# Substitutions in a nanobody against bacterial arsenate reductase

The target, a bacterial arsenate reductase: MGLKVYEYSKCSTCVKALKFLDTKKVKYEKLPIVEQPPTLKELKTMLSYLEEQGGSFKNLFNTSGQLYREFGISDKLKAGMTETEALKLLAANGKLIKRPFILSDKTGTVGFKEDVWKKLFTK

The starting binder, a 116-residue nanobody: EVQLVESGGGLVQPGRSLTLSCAASGFTSSDNFMGWYRQAPGKQRELVALIGQFGTNYADSVKGRFTISRDNAKNSIYLQMNSLRPEDTALYYCAAVDLLLVREYWGQGTQVTVSS

The site is a mostly helical surface where the target's hydrophobic Leu67, Phe71, Ala79, Met81 and Leu89 lie among its charged Asp75, Lys76, Lys78, Glu85 and Lys88. The binder's first two loops, CDR1 and CDR2, gather around target Ala79, while its third, CDR3, covers target Phe71 and its neighbours. Numbering is sequential along each chain and follows no antibody scheme.

All structures here, and all gains or losses in binding, are computed predictions that no experiment has checked. Each design is built from the best design so far and compared with it.

## Design 1: F33D, L50W, L99V, E104I

Q: What happens when four contact residues, spread over all three loops, change together?

A: The design is a far poorer predicted binder than the start. Binder Phe33, Leu50 and Leu99 originally cover much of the site, and Glu104 forms a salt bridge with target Lys76. The variant cannot be placed reliably. Putting charged aspartate beside target Ala79 and Met81 may be costly, but no single cause is established.

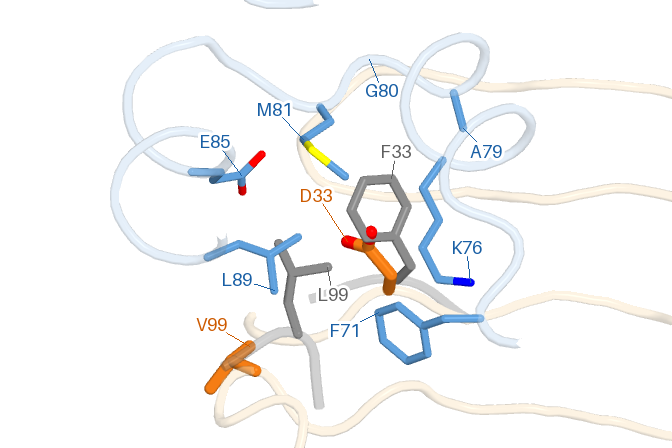
L99V and F33D laid onto the earlier pose, with old side chains gray, new ones orange, and target residues, including Phe71, Lys76 and Met81, blue. The close-ups each come from a single predicted structure, whose polar contacts are dashed; some don't hold up in repeat predictions, and the text doesn't count them.

## Design 2: F33W, T56A

Q: How does a larger ring in CDR1 fare alongside a smaller side chain in CDR2?

A: The pair is expected to reduce affinity sharply. Binder Phe33 rests against target Lys76, Ala79 and Met81, whereas Thr56 only grazes the surface. Tryptophan may be too bulky for that space, although there is no dependable model of the new complex to show it.

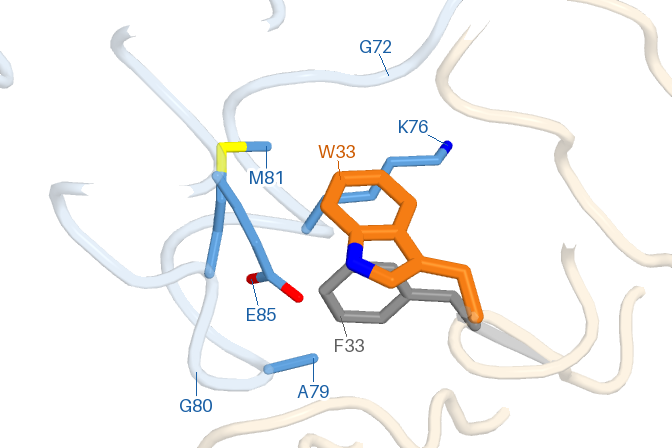
F33W superimposed on the earlier pose, near target Lys76, Ala79 and Met81.

## Design 3: F33Y, N57K

Q: Suppose the ring gains only a hydroxyl, while CDR2's Asn57 becomes lysine?

A: This is predicted to be very damaging, and the binding geometry becomes uncertain. Binder Asn57 normally hydrogen-bonds to the backbone of target Asp75 and lies against target Lys78. Lysine could forfeit that bond and bring like charges together, or the new hydroxyl could be buried without a partner.

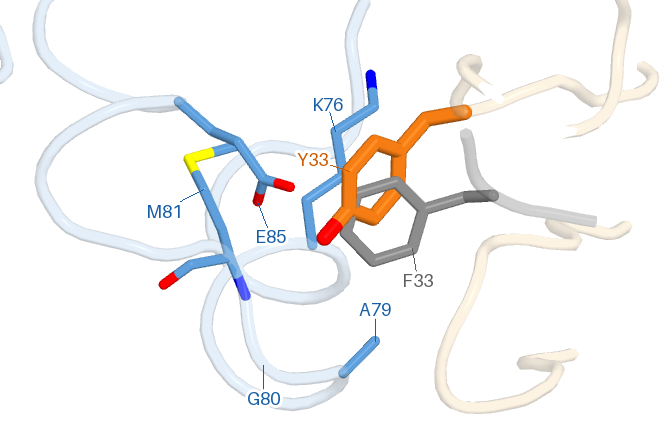
F33Y with target Lys76, Ala79, Gly80, Met81 and Glu85.

## Design 4: V97Y, V102L, R103L

Q: What if CDR3 takes two larger side chains and gives up an arginine?

A: The design is far superior by the score, and all three substitutions carry forward. Binder Leu102 keeps valine's contacts with target Leu67 and Phe71 and adds target Asn93. Tyr97 retains target Lys76 but leaves Phe71, the binder's Glu104 salt bridge disappears, and position 103 still only brushes target Phe71. These mixed changes do not explain so large a gain.

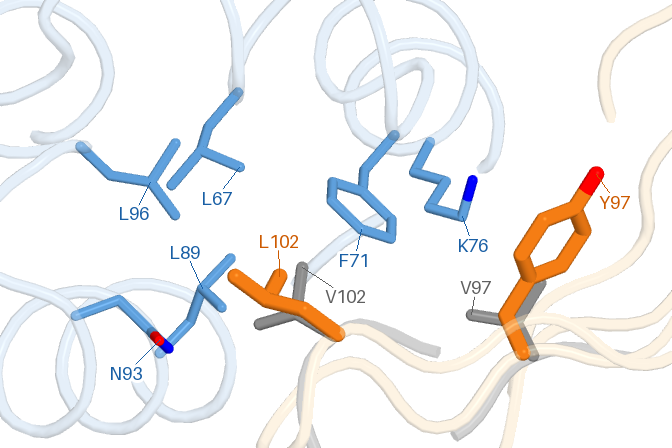
V102L and V97Y among target Leu67, Phe71, Lys76 and Asn93.

## Design 5: F54T

Q: What does exchanging a CDR2 phenylalanine for a small polar residue do?

A: It is expected to enhance affinity, making this the best design so far. Binder Phe54 leans on target Thr82, while Thr54 instead hydrogen-bonds to the backbone of target Gly80. Loops often leave backbone groups available, so a hydroxyl plausibly suits this target loop better than a large ring.

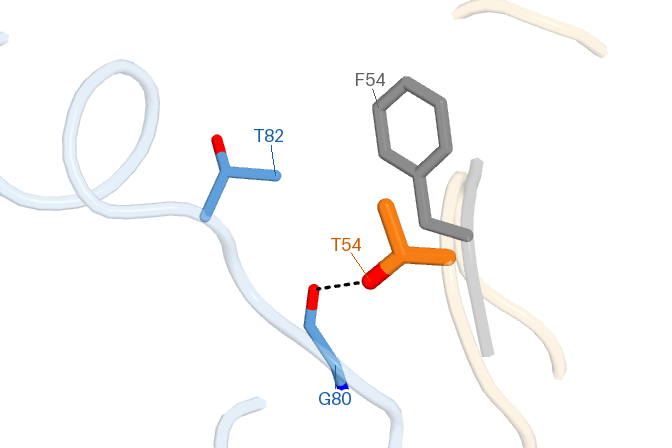
F54T beside target Gly80 and Thr82.

## Design 6: S29V, Y97V, L102V

Q: What follows from restoring both CDR3 valines and placing another in CDR1?

A: The combination is predicted to be tolerated, with little change, so design 5 stays. Binder Val97 regains target Phe71 and the Glu104 salt bridge returns, while position 102 gives up target Leu89 and Asn93. Position 29 has no lasting contact either way. Apparently, Tyr97 and Leu102 are not needed to hold this level.

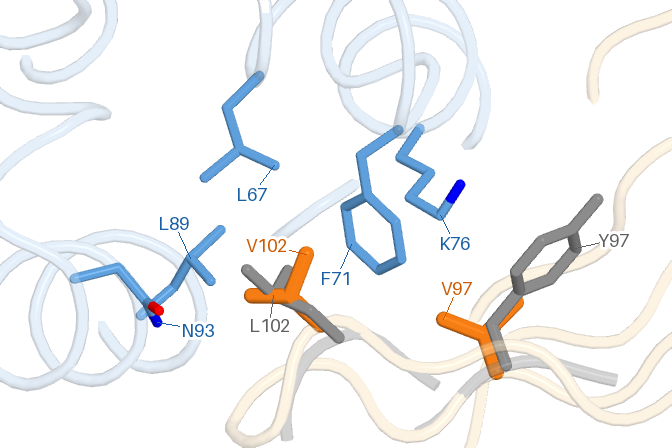
L102V and Y97V with target Leu67, Phe71, Lys76, Leu89 and Asn93.

## Design 7: G52F, L102Y

Q: How does the interface respond to new aromatic rings in CDR2 and CDR3?

A: The result is far inferior by the score, with no trustworthy placement on the target. Binder Gly52 sits just within reach of target Ala79, and Leu102 already meets target Leu67, Phe71, Leu89 and Asn93. Either ring might crowd its surroundings, and replacing glycine also restricts the backbone.

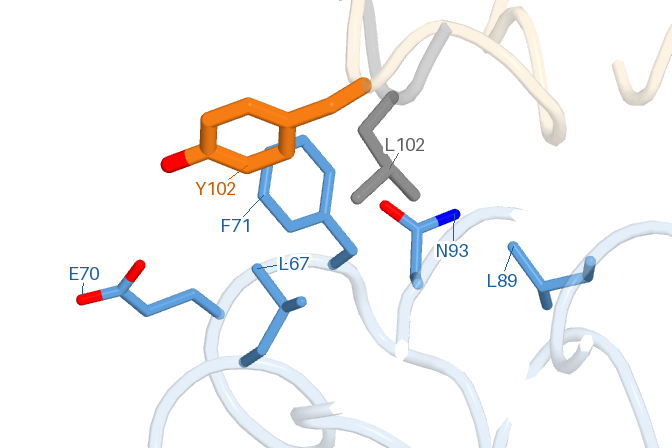
L102Y laid onto the earlier pose, near target Leu67, Phe71, Leu89 and Asn93.

## Design 8: L102V

Q: What does shortening binder Leu102 do on its own?

A: Predicted binding is essentially unchanged, and the substitution is not kept. Valine loses target Leu89 and Asn93 but holds on to target Leu67 and Phe71. That hydrophobic pair may supply most of what this position contributes.

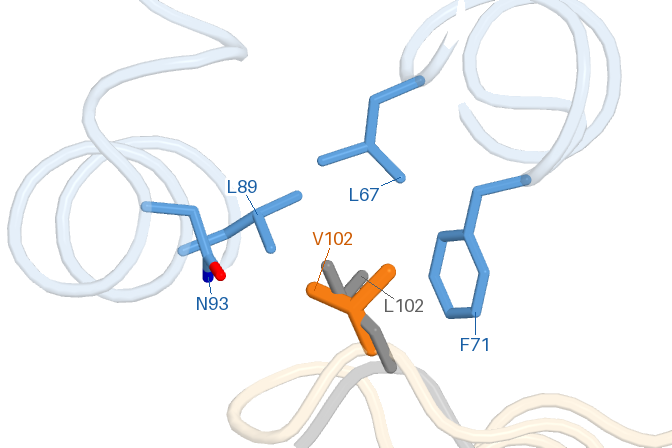
L102V among target Leu67, Phe71, Leu89 and Asn93.

## Design 9: L102V, L103K, E104T

Q: And if that valine comes with lysine and threonine at the next two CDR3 positions?

A: The design is about level with design 5 by the score and does not replace it. Binder Thr104 only skims target Phe71, where glutamate packed, and position 103 stays peripheral. Binder Leu99 loses target Met81 and Leu89, and Leu100 loses target Lys88. The contacts do not reveal why these losses cost so little.

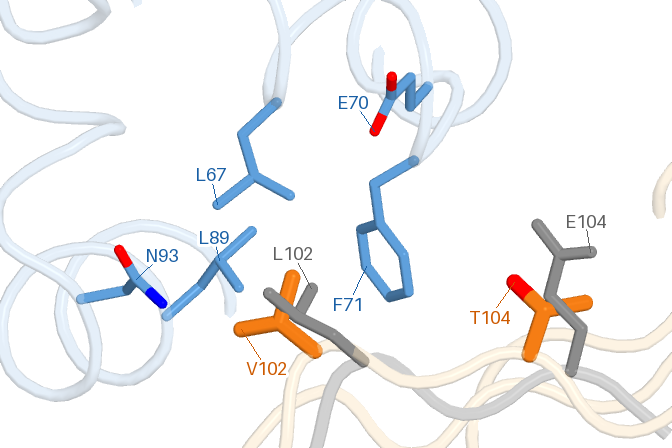
L102V and E104T near target Leu67, Glu70 and Phe71.

## Design 10: Y97V

Q: What about returning only binder Tyr97 to valine?

A: This is predicted to be neutral, leaving design 5 in place. Both side chains lie against target Lys76, and valine also reaches target Phe71. In this setting, the ring seems to offer no net advantage over a compact hydrophobic group.

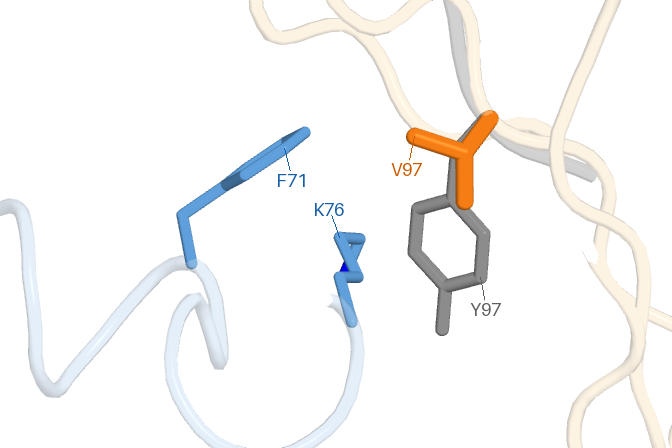
Y97V beside target Phe71 and Lys76.

## Design 11: Y97V, L102V, L103K, E104T

Q: What do the substitutions of designs 9 and 10 do together?

A: They give a better predicted binder, and all four carry forward. Binder Val97 adds target Phe71, Val102 keeps target Leu67 and Phe71, and Lys103 and Thr104 hardly touch the target. The losses at binder Leu99 and Leu100 seen in design 9 do not recur. Since only Y97V separates the two designs, valine may help this version of the loop settle.

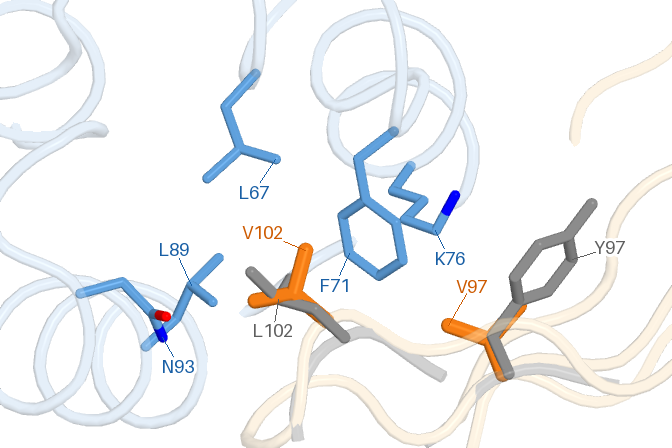
L102V and Y97V near target Leu67, Phe71 and Lys76.

## Design 12: S29V, L100Y

Q: What comes of pairing valine in CDR1 with tyrosine in the middle of CDR3?

A: The pair is predicted to be advantageous, and this becomes the best design so far. Binder Tyr100 preserves leucine's contact with target Lys88 and its backbone hydrogen bond to target Asn93, then extends to target Glu85 and Leu89. Binder Val102 gains target Asn93, while Leu99 loses target Met81. A broad ring lying along the helix is the likelier cause, since Val29 makes no steady contact, but neither substitution is tested alone.

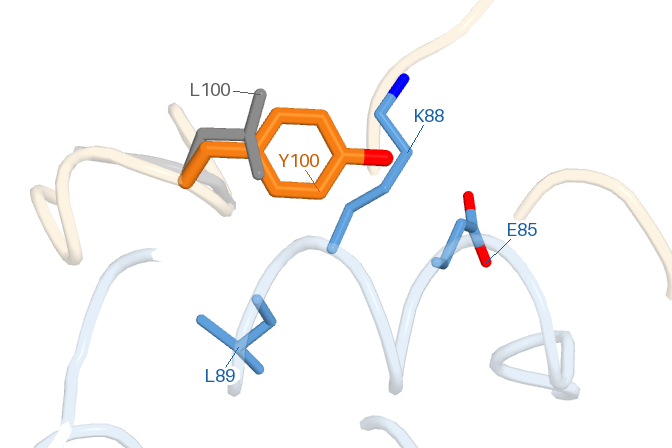
L100Y with target Glu85, Lys88 and Leu89.

## Design 13: L99I, Y100F

Q: How do two conservative CDR3 substitutions fare, one moving a branch and one removing a hydroxyl?

A: They are expected to reduce affinity. Binder Ile99 trades target Glu85 for Met81. Phe100 loses target Leu89 and the backbone hydrogen bond to target Asn93, which Val102 also stops touching. That bond does not use the hydroxyl, so its loss suggests a shift in the loop.

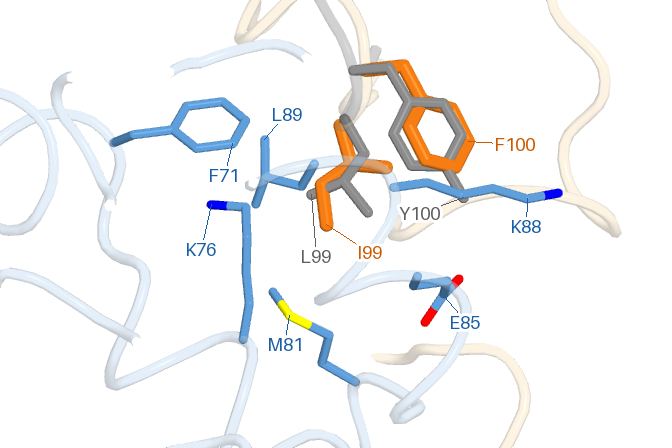
Y100F and L99I among target Phe71, Met81, Glu85, Lys88 and Leu89.

## Design 14: L99I

Q: What does the isoleucine do when binder Tyr100 is left alone?

A: It again yields a poorer predicted binder than design 12. Binder Ile99 keeps target Leu89 and gains Met81 but loses Phe71 and Glu85, while binder Val102 leaves target Asn93. Branching next to the backbone may fit less well here. This substitution could account for design 13, leaving the effect of Y100F unresolved.

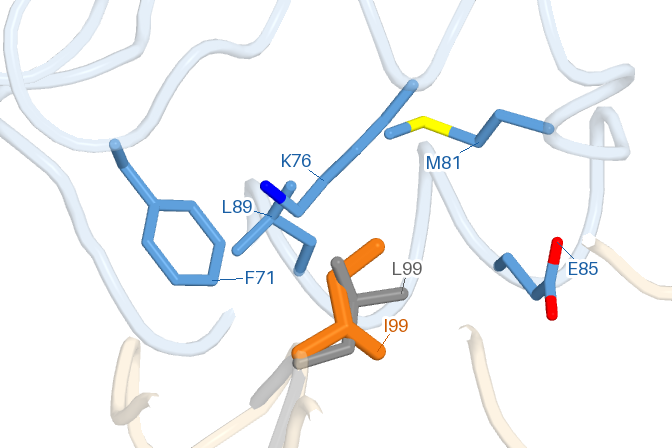
L99I near target Phe71, Met81, Glu85 and Leu89.

## Design 15: G52L, T56D

Q: What if two lightly contacting CDR2 residues become leucine and aspartate?

A: A large loss of affinity is expected, and no convincing bound arrangement emerges. Binder Gly52 and Thr56 both skirt target Ala79 beforehand. Together with design 7, this suggests little room at position 52, although the aspartate could also be responsible.

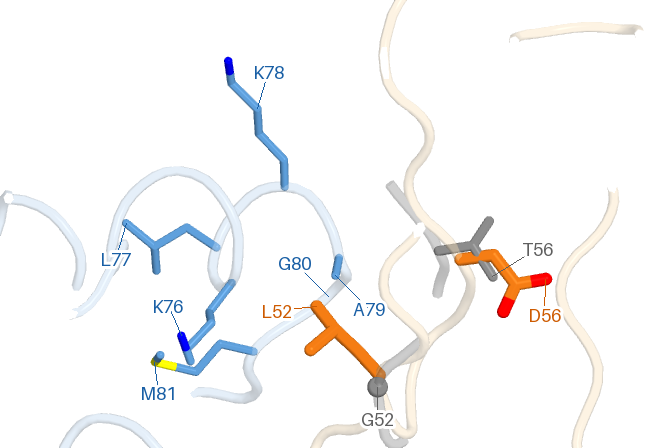
G52L and T56D superimposed on the earlier pose, near target Lys78, Ala79 and Gly80.

## Design 16: N57Y, L99F

Q: What is the effect of aromatic rings at two established contacts in CDR2 and CDR3?

A: By the score, the design is far inferior. Binder Tyr57 still touches target Asp75 but lacks asparagine's hydrogen bond to its backbone. Phe99 adds target Lys76 and Met81, and Val102 adds target Leu89, yet Tyr100 loses target Glu85, Lys88 and Leu89. One residue's extra contacts may come at its neighbour's expense.

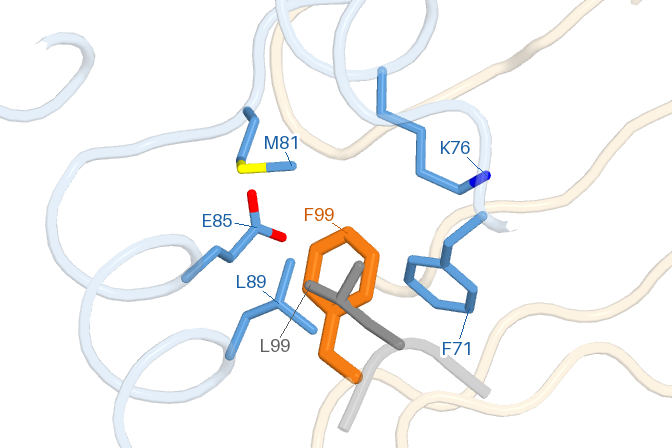
L99F with target Phe71, Lys76, Met81, Glu85 and Leu89.

## Design 17: G55D, T56L, L99T

Q: Suppose CDR2 takes aspartate and leucine while binder Leu99 turns polar?

A: The set is predicted to be highly damaging. Binder Asp55 keeps the backbone hydrogen bond with target Ala79, and Leu56 remains marginal. Thr99 gains a backbone hydrogen bond to target Lys76 but loses target Phe71 and Leu89, and binder Val97 and Val102 also shed contacts. Weaker hydrophobic packing by CDR3 is a plausible cause, though not an isolated one.

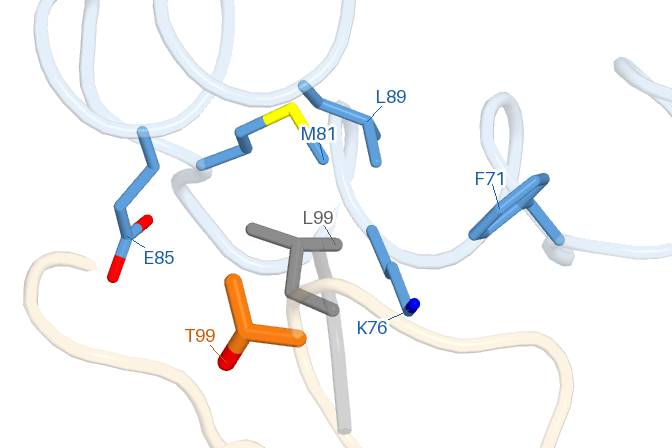
L99T beside target Phe71, Lys76, Glu85 and Leu89.

## Design 18: L50A, T54V, V97S, V102L

Q: What happens when size and polarity change in both CDR2 and CDR3?

A: This is a much poorer predicted binder. Binder Ala50 no longer reaches target Asp75 or Lys76, Val54 cannot make threonine's hydrogen bond to target Gly80, and Asn57 loses its bond too. Ser97 gains a hydrogen bond to target Lys76 and Leu102 keeps valine's partners, but Tyr100 leaves target Glu85 and Leu89. The losses, many in CDR2, probably outweigh the new bond.

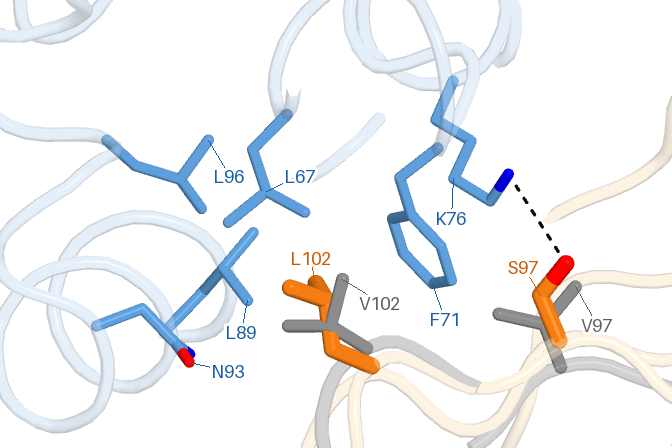
V102L and V97S among target Leu67, Phe71, Lys76 and Asn93.

## Design 19: L50E, G55D, V97W, Y100R

Q: How do three charged residues and a tryptophan fare across these same loops?

A: They are expected to reduce affinity greatly, and the complex cannot be modelled with confidence. Binder Leu50 previously lay against target Asp75 and Lys76, and Tyr100 against target Glu85 and Lys88. A new charge at either position would face a like charge as well as an opposite one. That, or crowding by Trp97, may contribute.

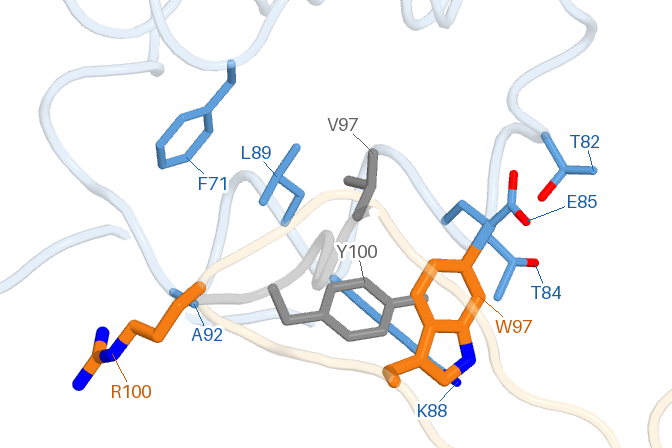
Y100R and V97W near target Phe71, Glu85, Lys88 and Leu89.

## The resulting nanobody: S29V, F54T, L100Y, R103K, E104T

Design 12 is the best overall. It is a far better predicted binder than the start, and its interface is modelled with confidence.

Its sequence: EVQLVESGGGLVQPGRSLTLSCAASGFTVSDNFMGWYRQAPGKQRELVALIGQTGTNYADSVKGRFTISRDNAKNSIYLQMNSLRPEDTALYYCAAVDLYLVKTYWGQGTQVTVSS

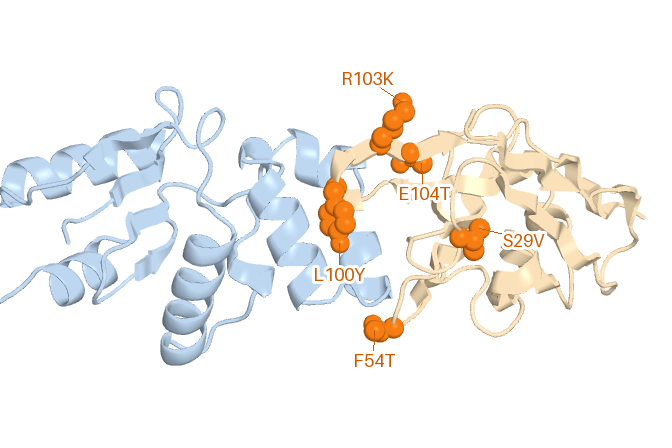
The whole final complex, with the target pale blue, the binder pale orange, and side chains that differ from the start as orange spheres.

## What this target wants from a binder

The predictions favor a hydrophobic CDR3 of the appropriate shape over target Leu67, Phe71 and Leu89. Valine suffices at binder positions 97 and 102, and leucine is preferred to isoleucine at 99. Tyrosine appears to suit position 100, where it can lie along target Glu85 and Lys88. A salt bridge from binder position 104 is dispensable.

Around target Ala79, the favored design packs with binder Phe33 and Leu50, while framework Leu47 meets target Asp75. Small binder residues supply hydrogen bonds to the target's backbone: Thr54 to Gly80, Gly55 to Ala79, and Asn57 to Asp75.

The predictions disfavor designs that replace binder Phe33, Leu50, Asn57 or Leu99, enlarge Gly52, or put charges at the packing positions. Apart from L99I, those warnings come from combined substitutions, so the responsibility of each position remains an inference.